Binder variants against the Tn916 excisionase

The target is the transposon Tn916 excisionase from Bacillota.

Target sequence: MKREEIPVWRKYSLSIQEAAAYFGIGEKRLREFIAYGQDDDCFITIGSHIRIKREKFAERLDEMAVI

Starting minibinder: SRQERKVRRLREDAEELIREYEGSRNPRIQALLAKLRKLLRLIKEEERIAAKITSAAQEEASEKTYYKYAWAFVNLKSAIEKLAAQ

Every structure and effect on binding described here is a computed prediction, not a measurement.

Q: What do p.Lys6Glu in the binder's first helix and p.Lys77Leu in its third do together?

A: They are predicted to impair binding severely, so the start remains the working design. The lysines form salt bridges with target Asp39 and Glu32, respectively, and the mutant cannot be placed reliably on the target. Losing both attractions while setting an acid near Asp39 is a plausible cause.

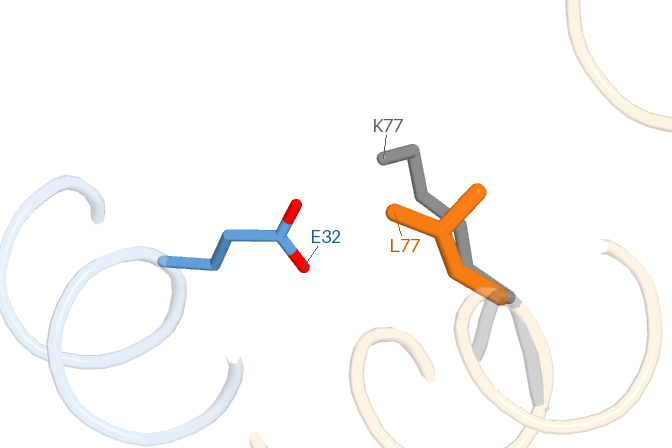
Substitution p.Lys77Leu, laid onto the earlier pose near target Glu32, with the old side chain gray, the new one orange and the target blue. Only one of the repeated predictions is pictured each time, with dashes for its possible hydrogen bonds; the text follows the consensus of the predictions, so the two can differ.

Q: What about p.Tyr69Lys with p.Ala70Leu, neighbors in helix 3?

A: This mutant scores far below the working design and has no dependable pose. Binder Tyr69 rests on target Ile67, and Ala70 fits against target Phe33 and Tyr36. Leucine may crowd those rings, though the loss of tyrosine could also matter.

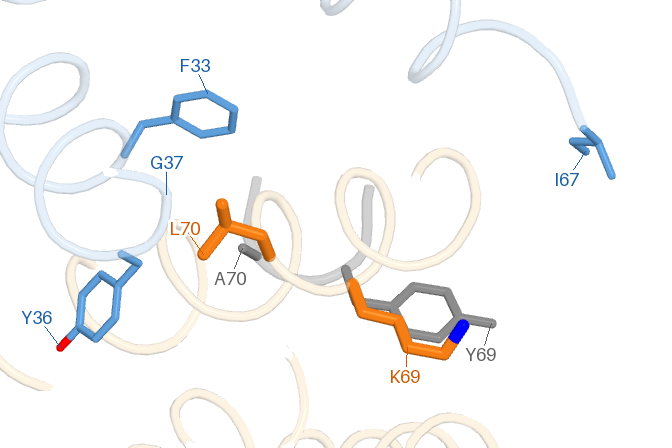
Substitutions p.Ala70Leu and p.Tyr69Lys with target Phe33, Tyr36 and Ile67.

Q: How do p.Glu63Asn and p.Lys64Arg, earlier in helix 3, fare?

A: Predicted affinity increases, and this becomes the working design. Binder Glu63 lies close to target Asp39, so neutral asparagine, which makes no lasting contact, may relieve repulsion. Binder Arg64 grazes the target's own Glu63, whereas lysine had no regular partner. Either substitution could contribute.

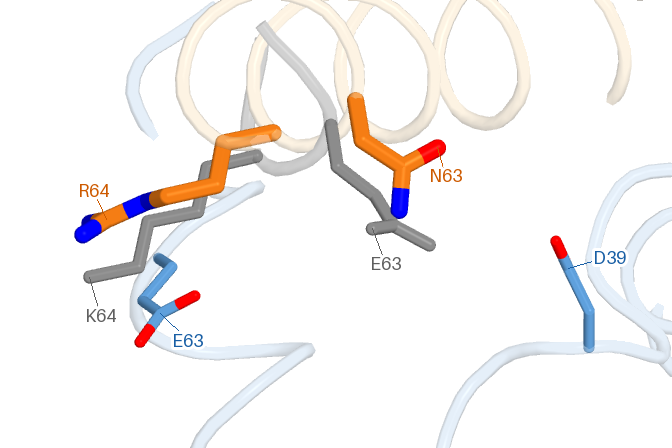
Substitutions p.Lys64Arg and p.Glu63Asn with target Asp39 and Glu63.

Q: What follows from p.Asp13Ile in helix 1 and p.Tyr67Gly in helix 3?

A: The pair is expected to hurt and is set aside. Binder Ile13 still lies against target Tyr36 but lacks aspartate's hydrogen bond. Glycine gives up tyrosine's packing on target Gly37 and Asp40 and its hydrogen bonds to Asp39 and the Asp40 backbone, only brushing Phe33 and Met64. Binder Leu10 and Ala70 also lose touch with target Tyr36.

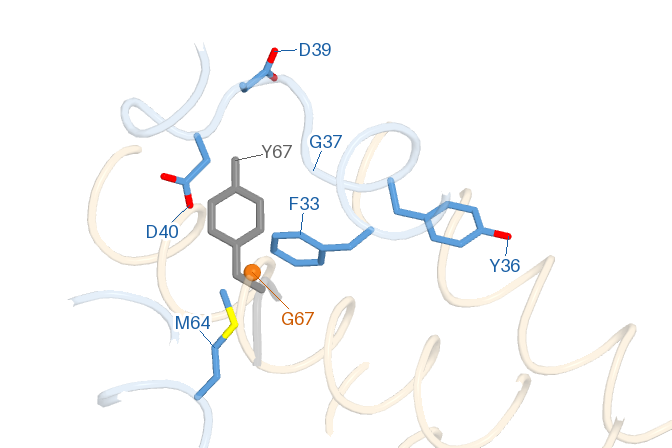
Substitution p.Tyr67Gly with target Phe33, Gly37, Asp39, Asp40 and Met64.

Q: What happens with p.Lys6Arg and p.Lys77Asn?

A: They are predicted to destabilize the complex greatly. Binder Arg6 stays positive but merely skims target Tyr36, Gly37 and Asp39, losing the salt bridge, while Asn77 drops the bridge to target Glu32. Some close approaches between like charges vanish too, apparently without compensating.

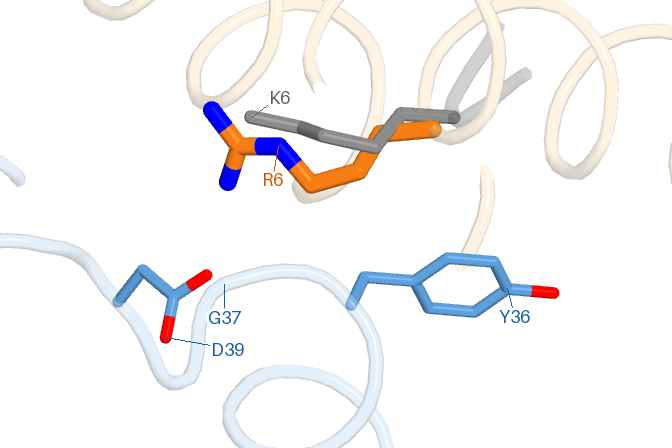
Substitution p.Lys6Arg beside target Tyr36, Gly37 and Asp39.

Q: How does the binder respond to p.Asp13Ser plus p.Tyr66Asn?

A: Predicted affinity falls sharply, and the pose becomes uncertain. From separate helices, binder Asp13 and Tyr66 both press against target Tyr36 and hydrogen-bond to it, Tyr66 through the target backbone. The smaller replacements probably cover that residue less well.

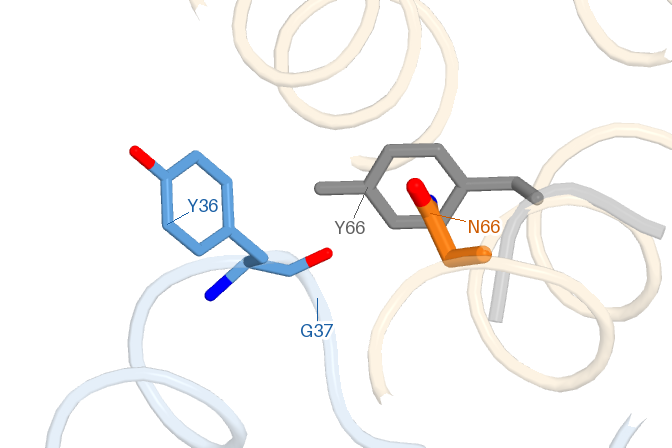
Substitution p.Tyr66Asn beside target Tyr36 and Gly37.

Q: What do p.Lys68Glu and p.Val74Ser do in helix 3?

A: They are expected to hurt badly, leaving no trustworthy pose. Binder Lys68 lies on target Met64 and Ile67, and Val74 nestles among target Arg29, Glu32, Phe33 and Tyr36. Both replacements offer less nonpolar surface, and one reverses a charge, so the cause may be shared.

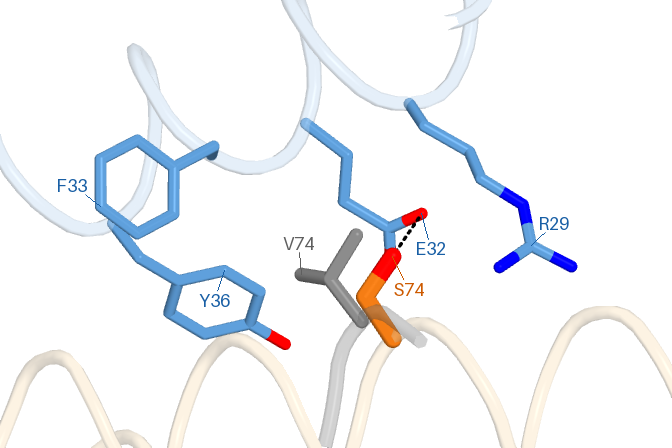
Substitution p.Val74Ser among target Arg29, Glu32, Phe33 and Tyr36.

Q: And p.Phe73His with p.Asn75Asp, in the same helix?

A: The mutant scores below the working design. Binder His73 keeps phenylalanine's contact with target Tyr36 and adds a hydrogen bond, while Asp75 turns a hydrogen bond with target Arg29 into a salt bridge. However, binder Trp71 stops packing against target Arg29, and binder Val74 against target Phe33. The polar gains may not repay that loss.

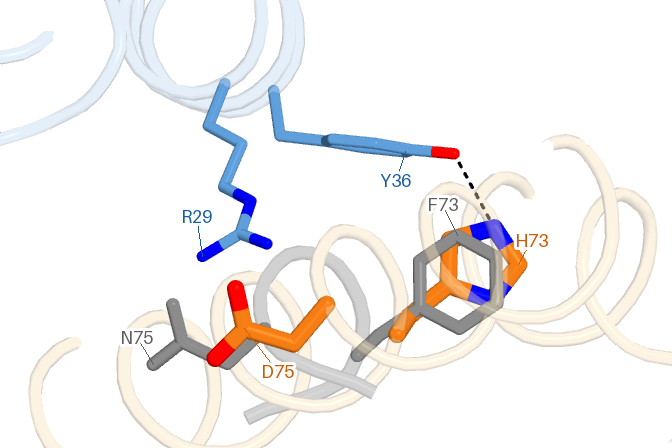
Substitutions p.Phe73His and p.Asn75Asp with target Arg29 and Tyr36.

Q: What does p.Ala72Phe do on its own?

A: It is predicted to impair binding heavily, and no clear pose emerges. Binder Ala72, in helix 3, sits against target Ile67. The space there seems to suit a methyl group much better than an aromatic ring.

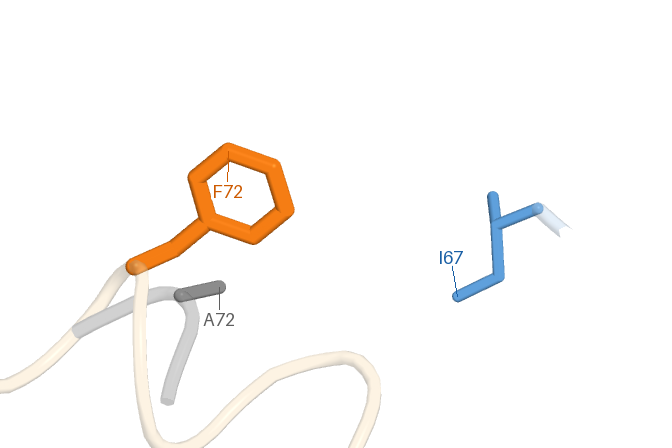
Substitution p.Ala72Phe next to target Ile67.

Q: What about p.Arg2Met, at the start of helix 1, with p.Tyr66His?

A: The pair scores far below the working design, with its placement unresolved. Binder Arg2 leans on target Asp39 and forms a salt bridge that methionine cannot make. Histidine may also fit target Tyr36 less well than binder Tyr66 does, but the effects cannot be separated.

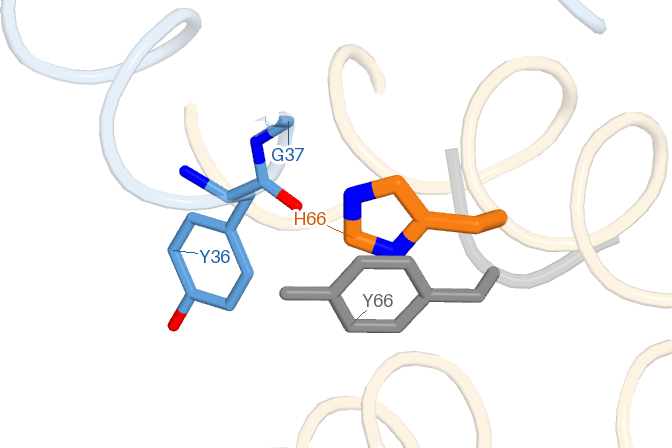
Substitution p.Tyr66His near target Tyr36 and Gly37.

Q: How does p.Tyr67Arg fare alone?

A: It is predicted to improve binding and joins the working design. Tyrosine's contacts with target Gly37, Asp39 and Asp40 give way to salt bridges with target Asp40 and Glu63. Binder Arg67 also lies along target Arg60 despite their shared charge. A flexible chain may fit this site better than a rigid ring.

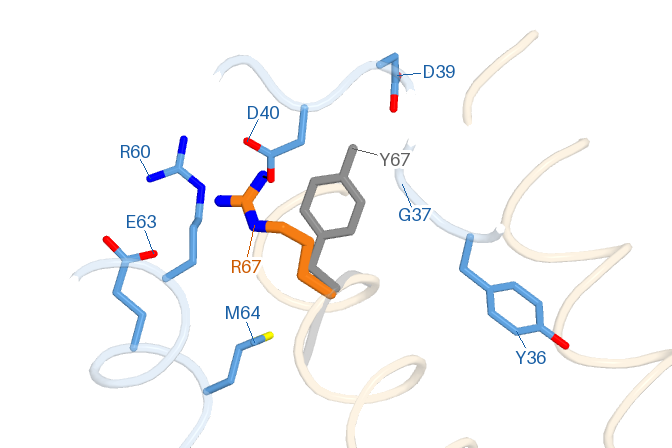
Substitution p.Tyr67Arg with target Asp39, Asp40, Arg60 and Glu63.

Q: What comes of p.Ala34Pro in helix 2 and p.Glu59Leu in helix 3?

A: The mutant scores above the working design, and both substitutions carry forward. Neither position holds a lasting contact with the target before or after, so the contacts do not explain the gain.

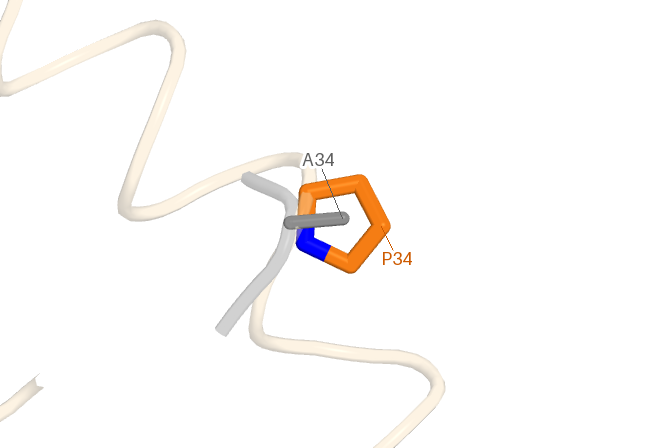
Substitution p.Ala34Pro, with no target residue near enough to draw.

Q: What is the effect of p.Lys68Leu with p.Ser78Ala?

A: Predicted affinity decreases steeply. Binder Lys68 rests on target Met64, whereas leucine meets target Ile67, and the binder shifts position. Serine and alanine at binder position 78 both only graze target Arg29. The altered seating may be responsible, but neither substitution can be singled out.

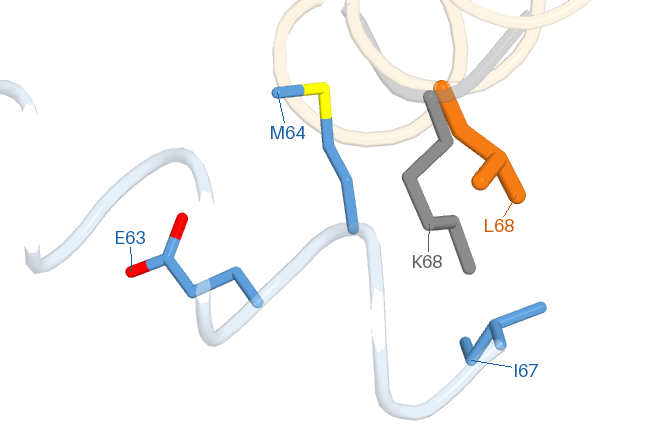
Substitution p.Lys68Leu with target Glu63, Met64 and Ile67.

Q: And p.Lys68His by itself?

A: It is expected to hurt, so lysine stays. Histidine still contacts target Met64, and binder Arg2 even gains a salt bridge to target Asp39, leaving the decline unexplained by the contacts. Lysine's reach or positive charge might matter.

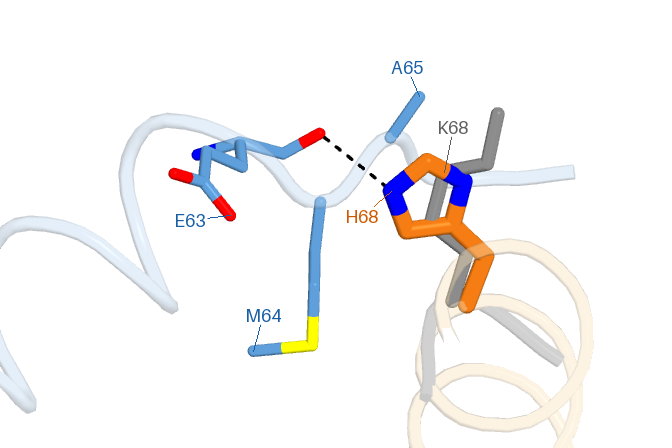
Substitution p.Lys68His with target Glu63, Met64 and Ala65.

Q: What happens with p.Val74Trp?

A: It is predicted to destabilize the complex strongly, with no settled pose. Valine's compact branch fits among target Arg29, Glu32, Phe33 and Tyr36, where tryptophan is probably too bulky. Together with the earlier serine mutant, this suggests a preference for a modest nonpolar side chain.

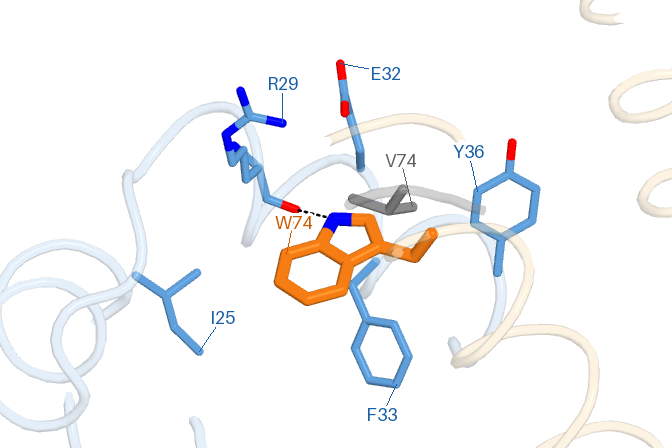
Substitution p.Val74Trp among target Ile25, Arg29, Glu32, Phe33 and Tyr36.

Q: What does p.Arg67Leu do?

A: Predicted affinity increases, and leucine enters the working design. It trades the salt bridges to target Asp40 and Glu63 for packing against target Phe33 and Asp40. Binder Arg2 gains a bridge to target Asp39, and binder Arg64 settles against the like-charged target Arg60. With leucine ahead of arginine and arginine ahead of tyrosine, fit seems to count for more here than polar bonds.

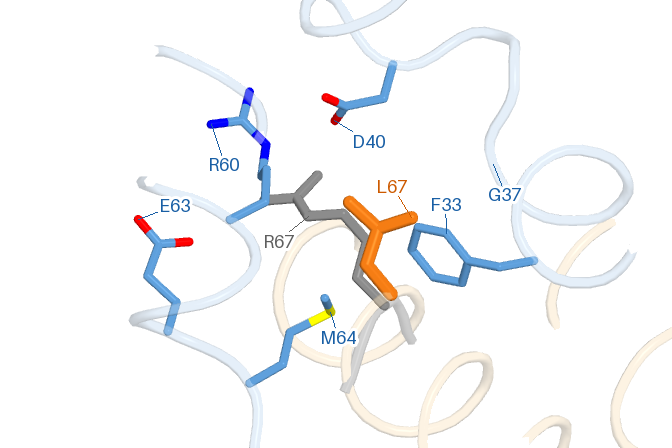
Substitution p.Arg67Leu with target Phe33, Asp40, Arg60 and Glu63.

Q: How do p.Asn63Ser and p.Tyr66Met fare together?

A: Predicted binding is essentially unchanged, and neither is kept. Binder position 63 loses a faint contact with target Asp40. Binder Met66 only brushes target Tyr36 and lacks tyrosine's hydrogen bond to its backbone, suggesting that this bond is dispensable here.

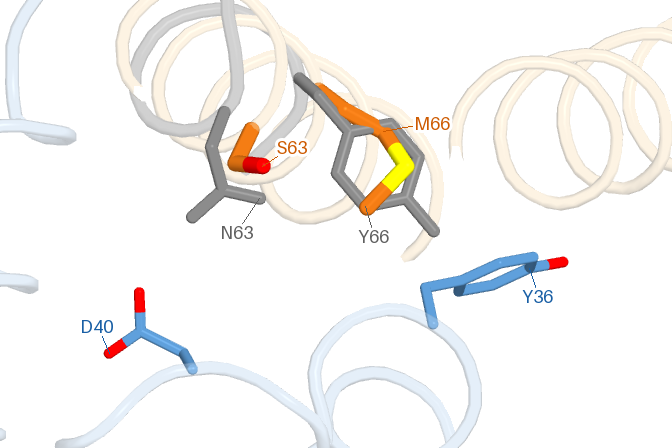
Substitutions p.Tyr66Met and p.Asn63Ser with target Tyr36 and Asp40.

Q: What about p.Lys82Gly, near the binder's C-terminus?

A: It scores about level with the working design, which stays as it is. Binder Lys82 is close to the similarly charged target Arg29, while glycine makes no persistent contact. Any repulsion may be mild, or its relief offset by glycine's low helix propensity.

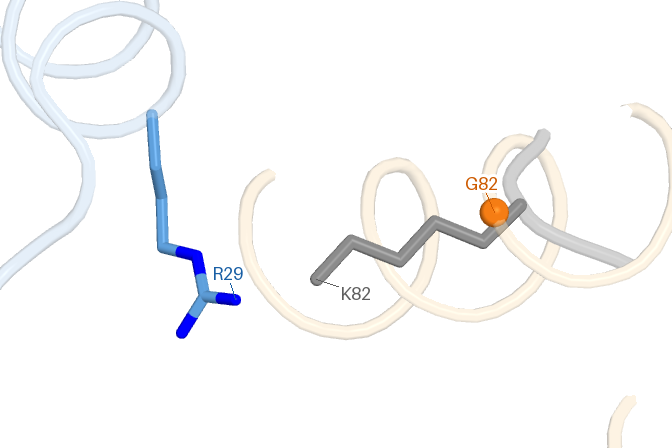
Substitution p.Lys82Gly near target Arg29.

Q: What results from p.Leu67Tyr combined with p.Ala70Leu?

A: The pair is predicted to impair binding severely, and no reliable pose remains. Binder Leu67 and Ala70 share target Phe33, and also touch target Asp40 and Tyr36, respectively. Earlier designs hold a pose with Tyr67, while both Leu70 mutants lose it. That points toward crowding at position 70, although no mutant isolates it.

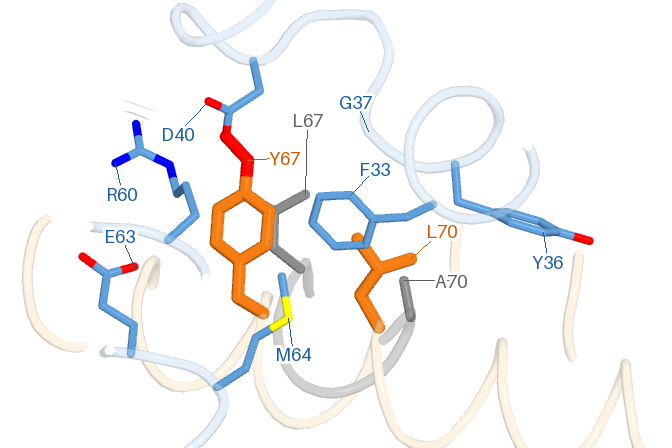
Substitutions p.Leu67Tyr and p.Ala70Leu with target Phe33, Tyr36 and Asp40.

The best design overall carries p.Ala34Pro, p.Glu59Leu, p.Glu63Asn, p.Lys64Arg and p.Tyr67Leu. It scores far above the start, and its interface is predicted with confidence.

Final sequence: SRQERKVRRLREDAEELIREYEGSRNPRIQALLPKLRKLLRLIKEEERIAAKITSAAQLEASNRTYLKYAWAFVNLKSAIEKLAAQ

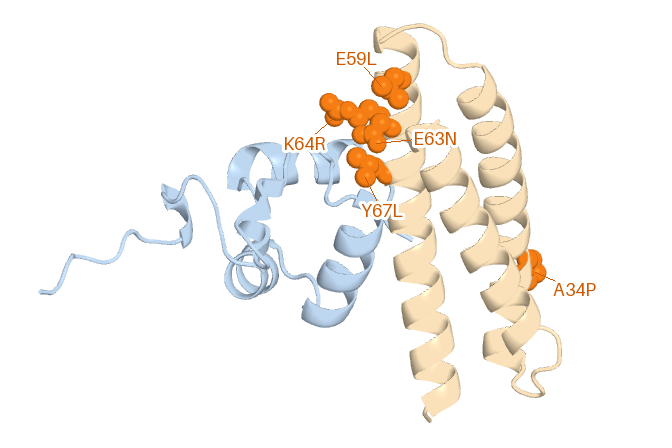
The final complex, with the target pale blue, the binder pale orange and side chains that differ from the start as orange spheres.

The predictions favor a binder whose third helix lays a closely fitted, largely nonpolar face over target Phe33 and Tyr36. That means leucine at binder position 67, small alanines at 70 and 72, phenylalanine at 73 and compact valine at 74. Binder Trp71, never varied, spans target Ile25, Arg29, Phe33, Leu61 and Met64, and lysine is preferred at binder position 68. Binder Leu10, Asp13 and Tyr66 help surround target Tyr36, though methionine appears tolerable at 66.

Around that face, the predictions favor complementary charges: binder Arg2 and Lys6 toward target Asp39, binder Arg64 toward target Glu63, binder Lys77 toward target Glu32, and binder Glu81 toward target Lys28. Neutral Asn75 and Ser78 on the binder supply hydrogen bonds to target Arg29. The choices to avoid appear to be bulky side chains at 72, 74 and probably 70, acids near target Asp39, giving up the salt bridges of binder Lys6 and Lys77 together, and polar bonds gained at the expense of central packing.